The target is an ASCH domain-containing protein from Fibrobacteraceae.

Target sequence: MKTLTLSLKKQWFDKIKSGEKKEEYRENSEYWQRRLYRSMDANDAEFKNFDRLVFTLGYPNAGDKERRLVFKNPRIRIGTGRPEWGAEPGKQYFVITWED

Starting minibinder sequence: MTFEEFVKLLLAGKVTPDQGEAVMANPELRKKMLQYRKDYKASGKKAPPAVQGFFDNLLEAVEDLQ

Structure prediction before any mutation:
Amino acid sequence: MKTLTLSLKKQWFDKIKSGEKKEEYRENSEYWQRRLYRSMDANDAEFKNFDRLVFTLGYPNAGDKERRLVFKNPRIRIGTGRPEWGAEPGKQYFVITWED
Amino acid sequence: MTFEEFVKLLLAGKVTPDQGEAVMANPELRKKMLQYRKDYKASGKKAPPAVQGFFDNLLEAVEDLQ
Repeated sequence: MKTLTLSLKKQWFDKIKSGEKKEEYRENSEYWQRRLYRSMDANDAEFKNFDRLVFTLGYPNAGDKERRLVFKNPRIRIGTGRPEWGAEPGKQYFVITWED
Repeated sequence: MTFEEFVKLLLAGKVTPDQGEAVMANPELRKKMLQYRKDYKASGKKAPPAVQGFFDNLLEAVEDLQ
């Protein structure tokens, strides 16, 4: 099982917990490219296969379940995000979605 | 931000997600944080919860970079 863990500020953690925010954004930076792509070859660009997505409020220790949200089968695409969820209008992101 | 400045924030429980991500994104700082974690393990001392939480996050991030 392969888990993607993403740390969030309280504002976004709370909106995901409530079910209001349905996607999360990361900059299309070298760091995130290395974290998310299995391959960036032009003929074989491919994201890693994660089985689980965990959002944390800050950096809780492993036993703090109140500061964790766990979802199944995250998916990653390149796209724009919603300004009400923290995206700059028109800016391209790694857009991360998940199953309940 | 220097490694020493980050550790001070970490021990104080004041690291924000943006700050932690910046450290993990910097190869030199990431390497120092991995050594800091290793030194904690070797010392037998228990890391404070906030520090241990960051160590757990750092380990996972490093695995993703492989």

Every structure and binding outcome here is a computed prediction, not a measurement.

What happens when the starting binder takes two mutations, glycine 20 to alanine and glutamate 21 to methionine? Gly20 grazes target Tyr59, while Glu21 lies against target Trp32 and hydrogen-bonds to it.

Predicted binding is greatly reduced. The variant cannot be placed reliably on the target, so there are no contacts to explain the loss or single out either mutation.

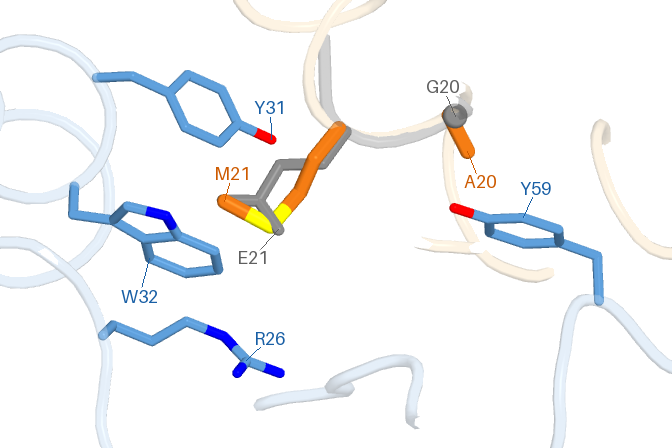
Glycine 20 to alanine and glutamate 21 to methionine, overlaid on the earlier pose, with old side chains gray, new ones orange, and target Arg26, Tyr31, Trp32 and Tyr59 blue. These views use one predicted model apiece and draw its polar contacts as dashes; the description keeps to bonds found in a majority of the models.

How does glutamate 21 to tyrosine fare alone, replacing that same partner of target Trp32?

It ranks lower than the starting binder. Tyr21 touches target Ser7, Tyr31 and Trp32 and hydrogen-bonds to the Ser7 backbone, but this may not repay the lost hydrogen bond to Trp32.

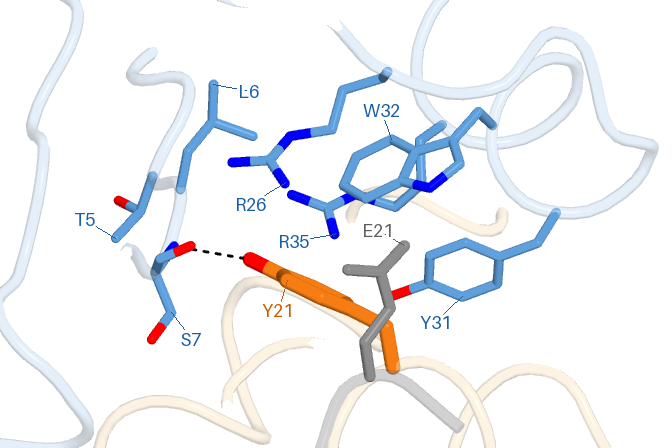
Glutamate 21 to tyrosine, near target Ser7, Tyr31 and Trp32.

Binder Leu65 rests against target Tyr31, Arg34 and Arg35. What does leucine 65 to aspartate do?

The mutation is expected to reduce affinity. Asp65 trades those contacts for a salt bridge to target Lys48. Despite its positive charge, the patch probably suits a nonpolar side chain that can cover the tyrosine ring and the arginines' hydrocarbon stems.

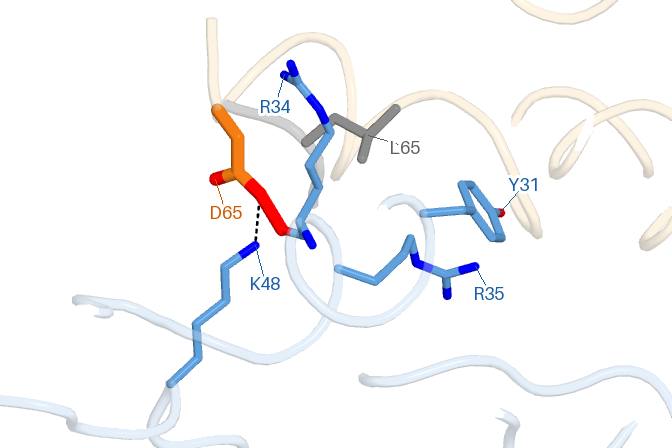
Leucine 65 to aspartate, with target Tyr31, Arg34, Arg35 and Lys48.

What if glutamate 21 to lysine is paired with phenylalanine 54 to methionine? The original residues meet target Trp32 and Tyr59, respectively.

The pair ranks far lower, with no dependable bound structure. Reversing a charge or removing an aromatic partner of Tyr59 could be responsible, but this round cannot separate them.

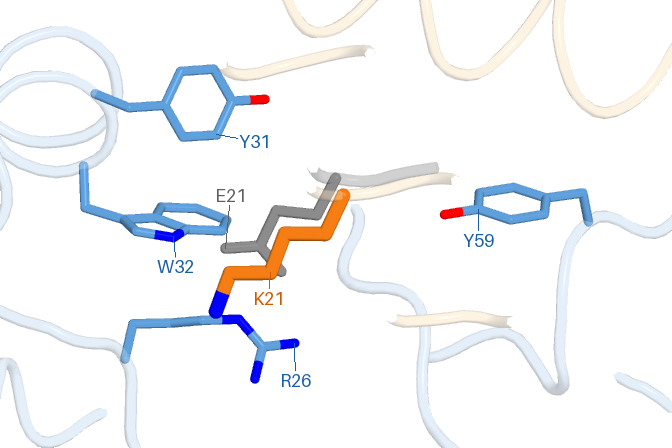
Glutamate 21 to lysine, overlaid on the earlier pose beside target Arg26 and Trp32.

Binder Val15, in a loop, leans on target Tyr59, and Leu65 still covers the target's Tyr31 patch. What follows from valine 15 to methionine with leucine 65 to aspartate?

Predicted binding is sharply reduced. Met15 only brushes target Tyr59, and Asp65 scarcely reaches target Arg34. Binder Ala25 leaves target Tyr31, although binder Arg30 gains a salt bridge to target Glu30. Looser packing at both tyrosines likely outweighs that gain.

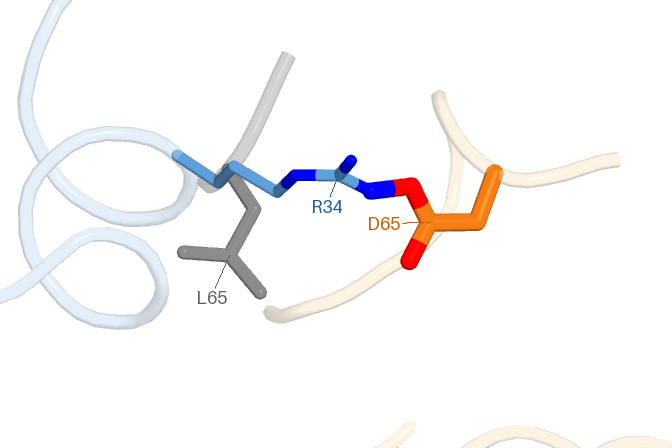
Leucine 65 to aspartate beside target Arg34, with the old binder overlaid on the new pose.

Binder Gly20 hardly meets target Tyr59, and Ala25, on the same helix, touches target Tyr31. How do glycine 20 to phenylalanine and alanine 25 to glutamine fare?

Predicted binding is improved, and this variant replaces the start as the working design. Phe20 lies against Tyr59, and Gln25 keeps the Tyr31 contact. Binder Glu21, Pro49 and Glu60 gain contacts with target Tyr31, Asn61 and the Thr5 backbone, respectively. Broader coverage may explain the gain, though neither mutation can be credited alone.

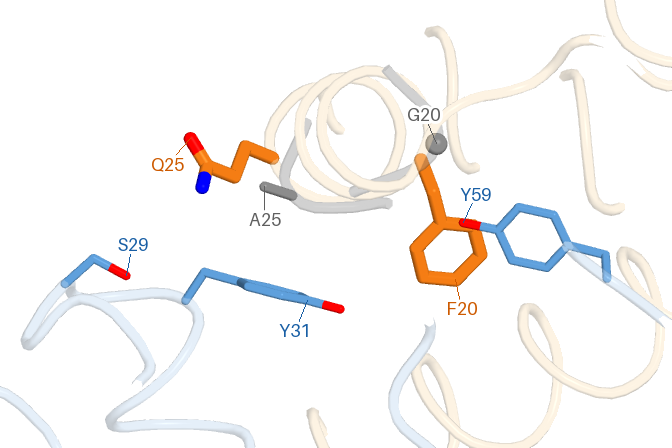
Glycine 20 to phenylalanine and alanine 25 to glutamine, with target Ser29, Tyr31 and Tyr59.

What about glutamine 25 to arginine with leucine 65 to glycine? Both old residues touch target Tyr31, and Leu65 also contacts target Arg34 and Arg35, with a backbone hydrogen bond to Arg34.

The combination is expected to hurt. Arg25 stays against Tyr31, but Gly65 makes only glancing contact with Arg34. Binder Arg30 no longer sits near that like charge, yet the missing leucine packing plausibly matters more.

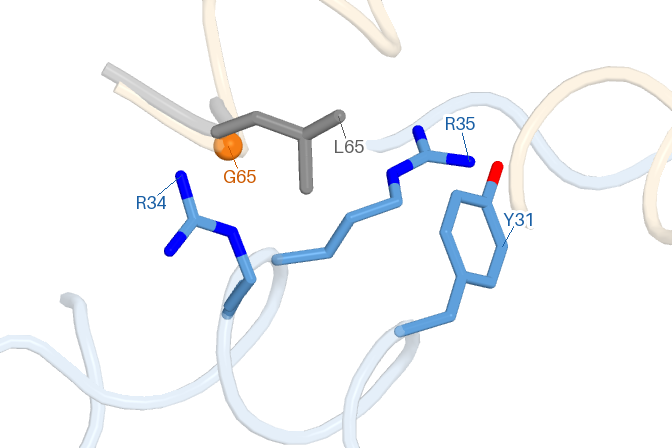
Leucine 65 to glycine, with target Tyr31, Arg34 and Arg35.

Binder Asn57 touches target Tyr59, two helical turns from where Leu65 meets the target's Tyr31 patch. What comes of asparagine 57 to leucine plus leucine 65 to phenylalanine?

This variant ranks lower than the working design. Leu57 adds target Thr5, and binder Thr16 gains a backbone hydrogen bond to Tyr59. Phe65 keeps target Tyr31 and Arg34 but misses Arg35. Either the ring's shape or lost polarity at 57 could be the cost.

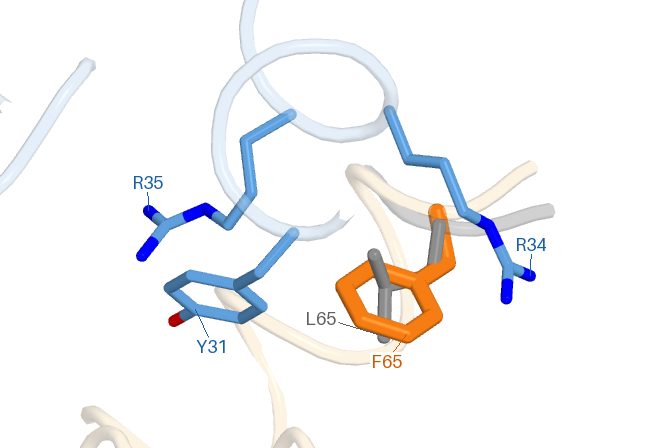
Leucine 65 to phenylalanine, with target Tyr31, Arg34 and Arg35.

How does the binder's fourth helix respond to phenylalanine 54 to histidine and leucine 65 to proline? These replace partners of target Tyr59 and the Tyr31 patch, respectively.

Predicted binding is greatly reduced, and no trustworthy complex emerges. Histidine is more polar than phenylalanine and proline can distort a helix, but no contacts are available to check either explanation.

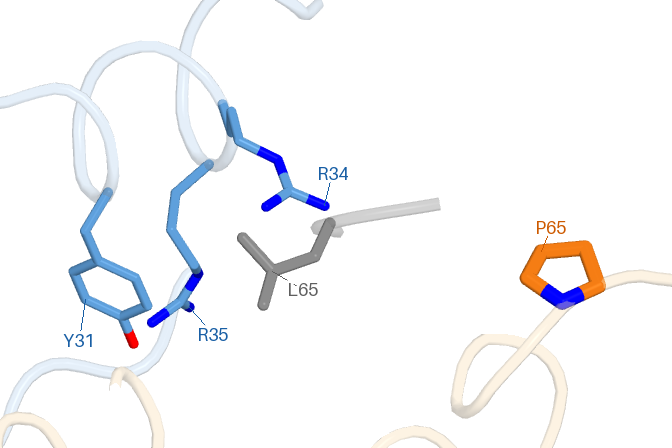
Leucine 65 to proline, overlaid on the earlier pose near target Tyr31, Arg34 and Arg35.

Binder Ala61 sits against target Arg35. What is the effect of alanine 61 to arginine?

It is expected to reduce affinity severely, and the binder's placement becomes uncertain. A long, positive side chain probably crowds a space suited to a methyl group while repelling Arg35.

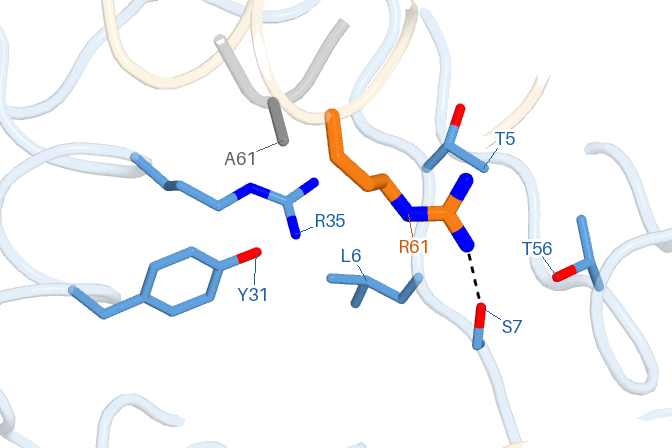
Alanine 61 to arginine, near target Thr5, Tyr31 and Arg35.

What about alanine 61 to glutamate, together with aspartate 64 to histidine? Both old residues touch target Arg35, and Asp64 forms salt bridges to it and target Lys2, plus a backbone hydrogen bond to target Lys48.

The pair ranks far lower and has no reliable docking arrangement. Poor results with either charge at 61 suggest a size limit, although losing the Asp64 salt bridges could also account for this round.

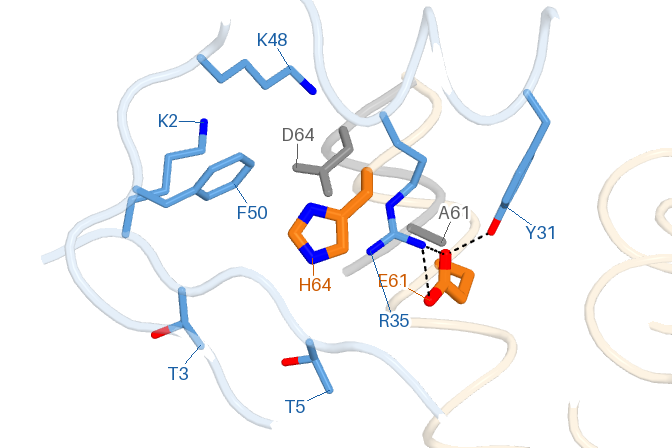
Alanine 61 to glutamate and aspartate 64 to histidine, near target Lys2, Arg35 and Lys48.

Binder Pro17 nestles against target Ser7 and Leu8, and Phe54 against target Tyr59. Where do proline 17 to tyrosine and phenylalanine 54 to isoleucine lead?

Predicted binding is strongly reduced. Tyr17 meets target Ser7 and Lys9, and Ile54 still reaches Tyr59. However, binder Val15 loses Tyr59 and binder Glu21 loses its packing against target Tyr31 and Trp32, suggesting that this stretch of the binder is unseated.

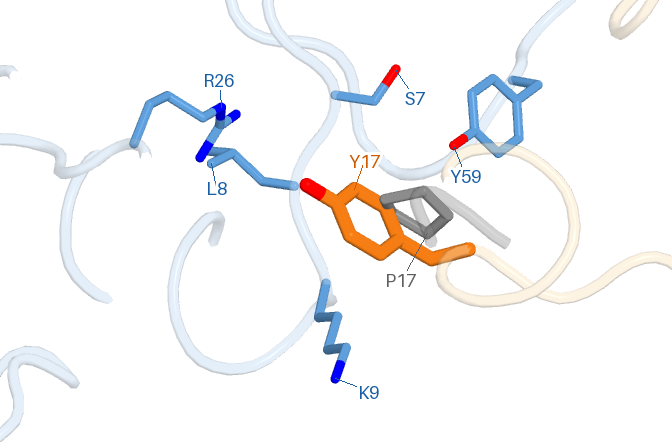
Proline 17 to tyrosine, with target Ser7, Leu8 and Lys9.

What does asparagine 57 to glutamine do, lengthening a side chain that touches target Tyr59?

It is expected to enhance affinity and joins the working design. Gln57 keeps Tyr59, reaches target Thr5 and hydrogen-bonds to target Thr56, although binder Leu65 slips off target Arg35. The extra methylene likely brings the amide within bonding distance. Leu57 also reached Thr5, but its side chain cannot form such a bond.

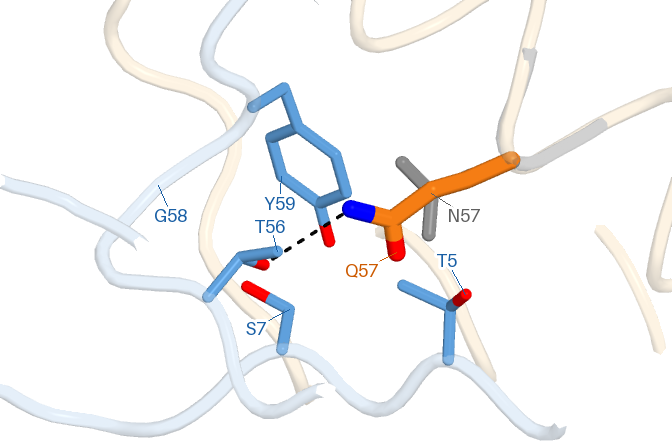
Asparagine 57 to glutamine, with target Thr5, Thr56 and Tyr59.

Binder Met24, in the second helix, lies against target Tyr31. How does methionine 24 to leucine compare?

It ranks lower. Leu24 still meets Tyr31, while binder Thr16 gains a backbone hydrogen bond to target Tyr59 and Leu65 regains target Arg35. Binder Asp18, though, loses a salt bridge to target Lys9. The branched side chain may shift the helix, but these mixed changes offer no clear explanation.

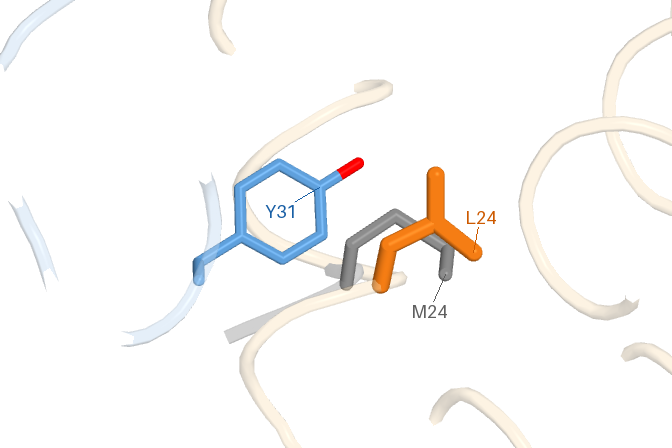
Methionine 24 to leucine, beside target Tyr31.

What if methionine 24 to leucine comes with phenylalanine 20 to glycine, replacing residues that rest on target Tyr31 and Tyr59, respectively?

Predicted binding is improved, and both mutations are carried forward. Leu24 and Gly20 only skim those tyrosines, but binder Pro17 and Glu21 gain backbone hydrogen bonds to Tyr59, and Pro17 reaches target Lys9. Glu21 gives up target Tyr31 and Trp32. Since Leu24 alone ranks lower, restoring glycine makes the difference in this setting, perhaps by letting the helix backbone approach Tyr59.

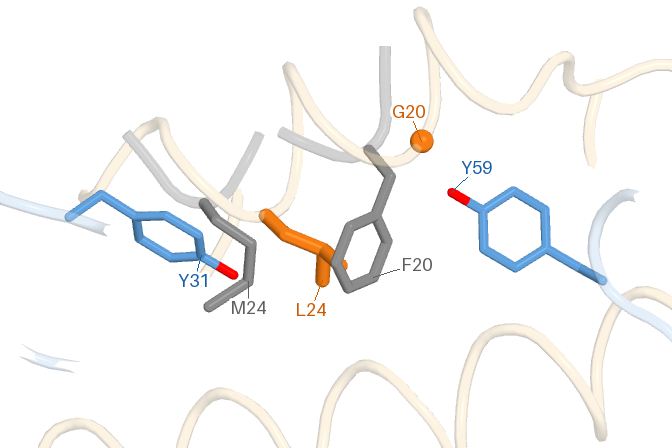
Phenylalanine 20 to glycine and methionine 24 to leucine, with target Tyr31 and Tyr59.

Binder Ala42 has no lasting target contact, while Pro49 touches target Asn61. What results from alanine 42 to lysine and proline 49 to alanine?

Predicted binding is essentially unchanged, and neither is kept. Lys42 also lacks a steady partner and Ala49 preserves the Asn61 contact, so both positions seem tolerant.

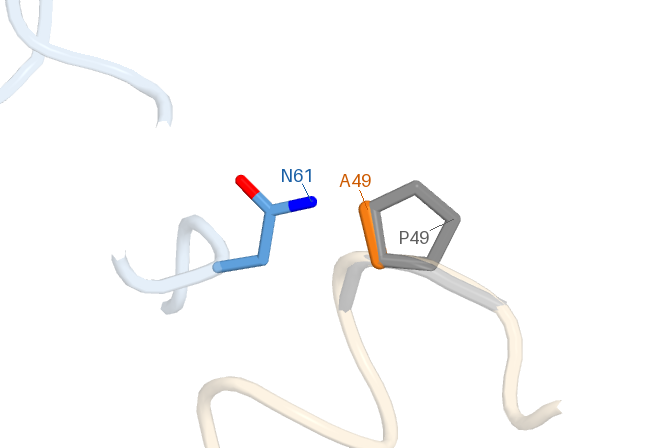
Proline 49 to alanine, beside target Asn61.

Binder Glu21 now forms a salt bridge to target Arg26, as Asp64 does to target Lys2 and Arg35. What happens with glutamate 21 to leucine and aspartate 64 to tyrosine?

The variant ranks about level, so the working design stays. Leu21 lies against target Tyr31 and Trp32. Tyr64 contacts target Lys2, Thr3, Lys48 and Phe50 and hydrogen-bonds to the Thr3 backbone. New packing may offset the lost salt bridges, or one mutation may mask the other.

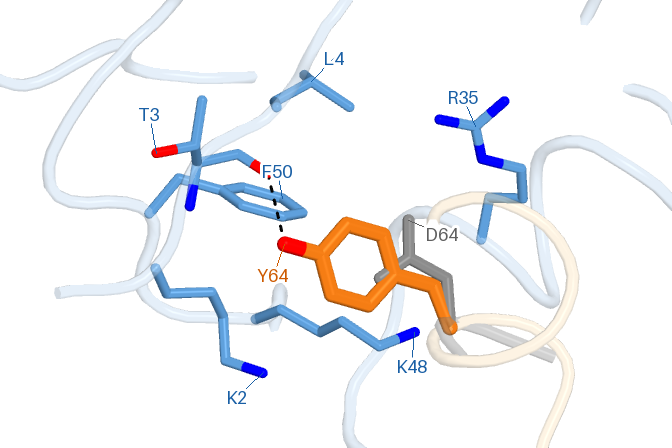
Aspartate 64 to tyrosine, with target Lys2, Thr3, Lys48 and Phe50.

How do alanine 50 to methionine and aspartate 64 to glutamate fare? Ala50 just brushes target Tyr59, while Asp64 bridges target Lys2 and Arg35.

Expected affinity is about the same, and the pair is not adopted. Met50 remains at the fringe of Tyr59. Glu64 keeps the Arg35 salt bridge, loses Lys2 and touches target Phe50, apparently an even exchange.

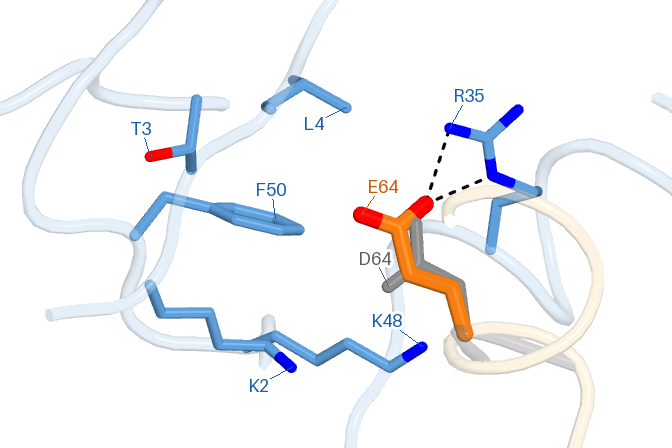
Aspartate 64 to glutamate, with target Lys2, Arg35 and Phe50.

The best design overall carries methionine 24 to leucine, alanine 25 to glutamine and asparagine 57 to glutamine. It ranks far higher than the start, and its interface is predicted with confidence.

Final sequence: MTFEEFVKLLLAGKVTPDQGEAVLQNPELRKKMLQYRKDYKASGKKAPPAVQGFFDQLLEAVEDLQ

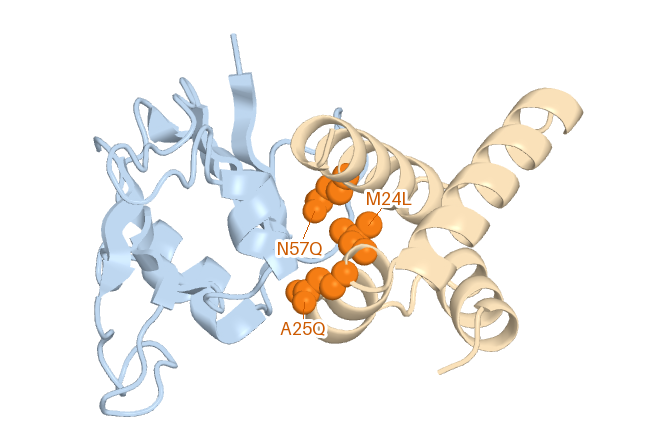
The whole final complex, with the target pale blue, the binder pale orange, and side chains that differ from the start as orange spheres.

The predictions favor a binder that surrounds target Tyr59 with nonpolar Val15 and Phe54 and backbone hydrogen bonds from Pro17 and Glu21. Alongside Leu24, they prefer glycine to phenylalanine at binder position 20. Position 57 does best with glutamine, whose amide reaches target Thr56. On the target's helix, Gln25 covers Tyr31, small Ala61 fits against Arg35, and aliphatic Leu65 spans Tyr31, Arg34 and Arg35. Acidic binder residues at 18, 21, 60 and 64 complement target Lys9, Arg26, Arg35 and Lys2, although leucine at 21 with tyrosine at 64 does about as well.

The predictions argue against arginine, and probably other large side chains, at binder position 61, and against replacing Leu65. Changes to Val15, Pro17 or Phe54 also warrant caution, though that evidence comes only from paired mutations.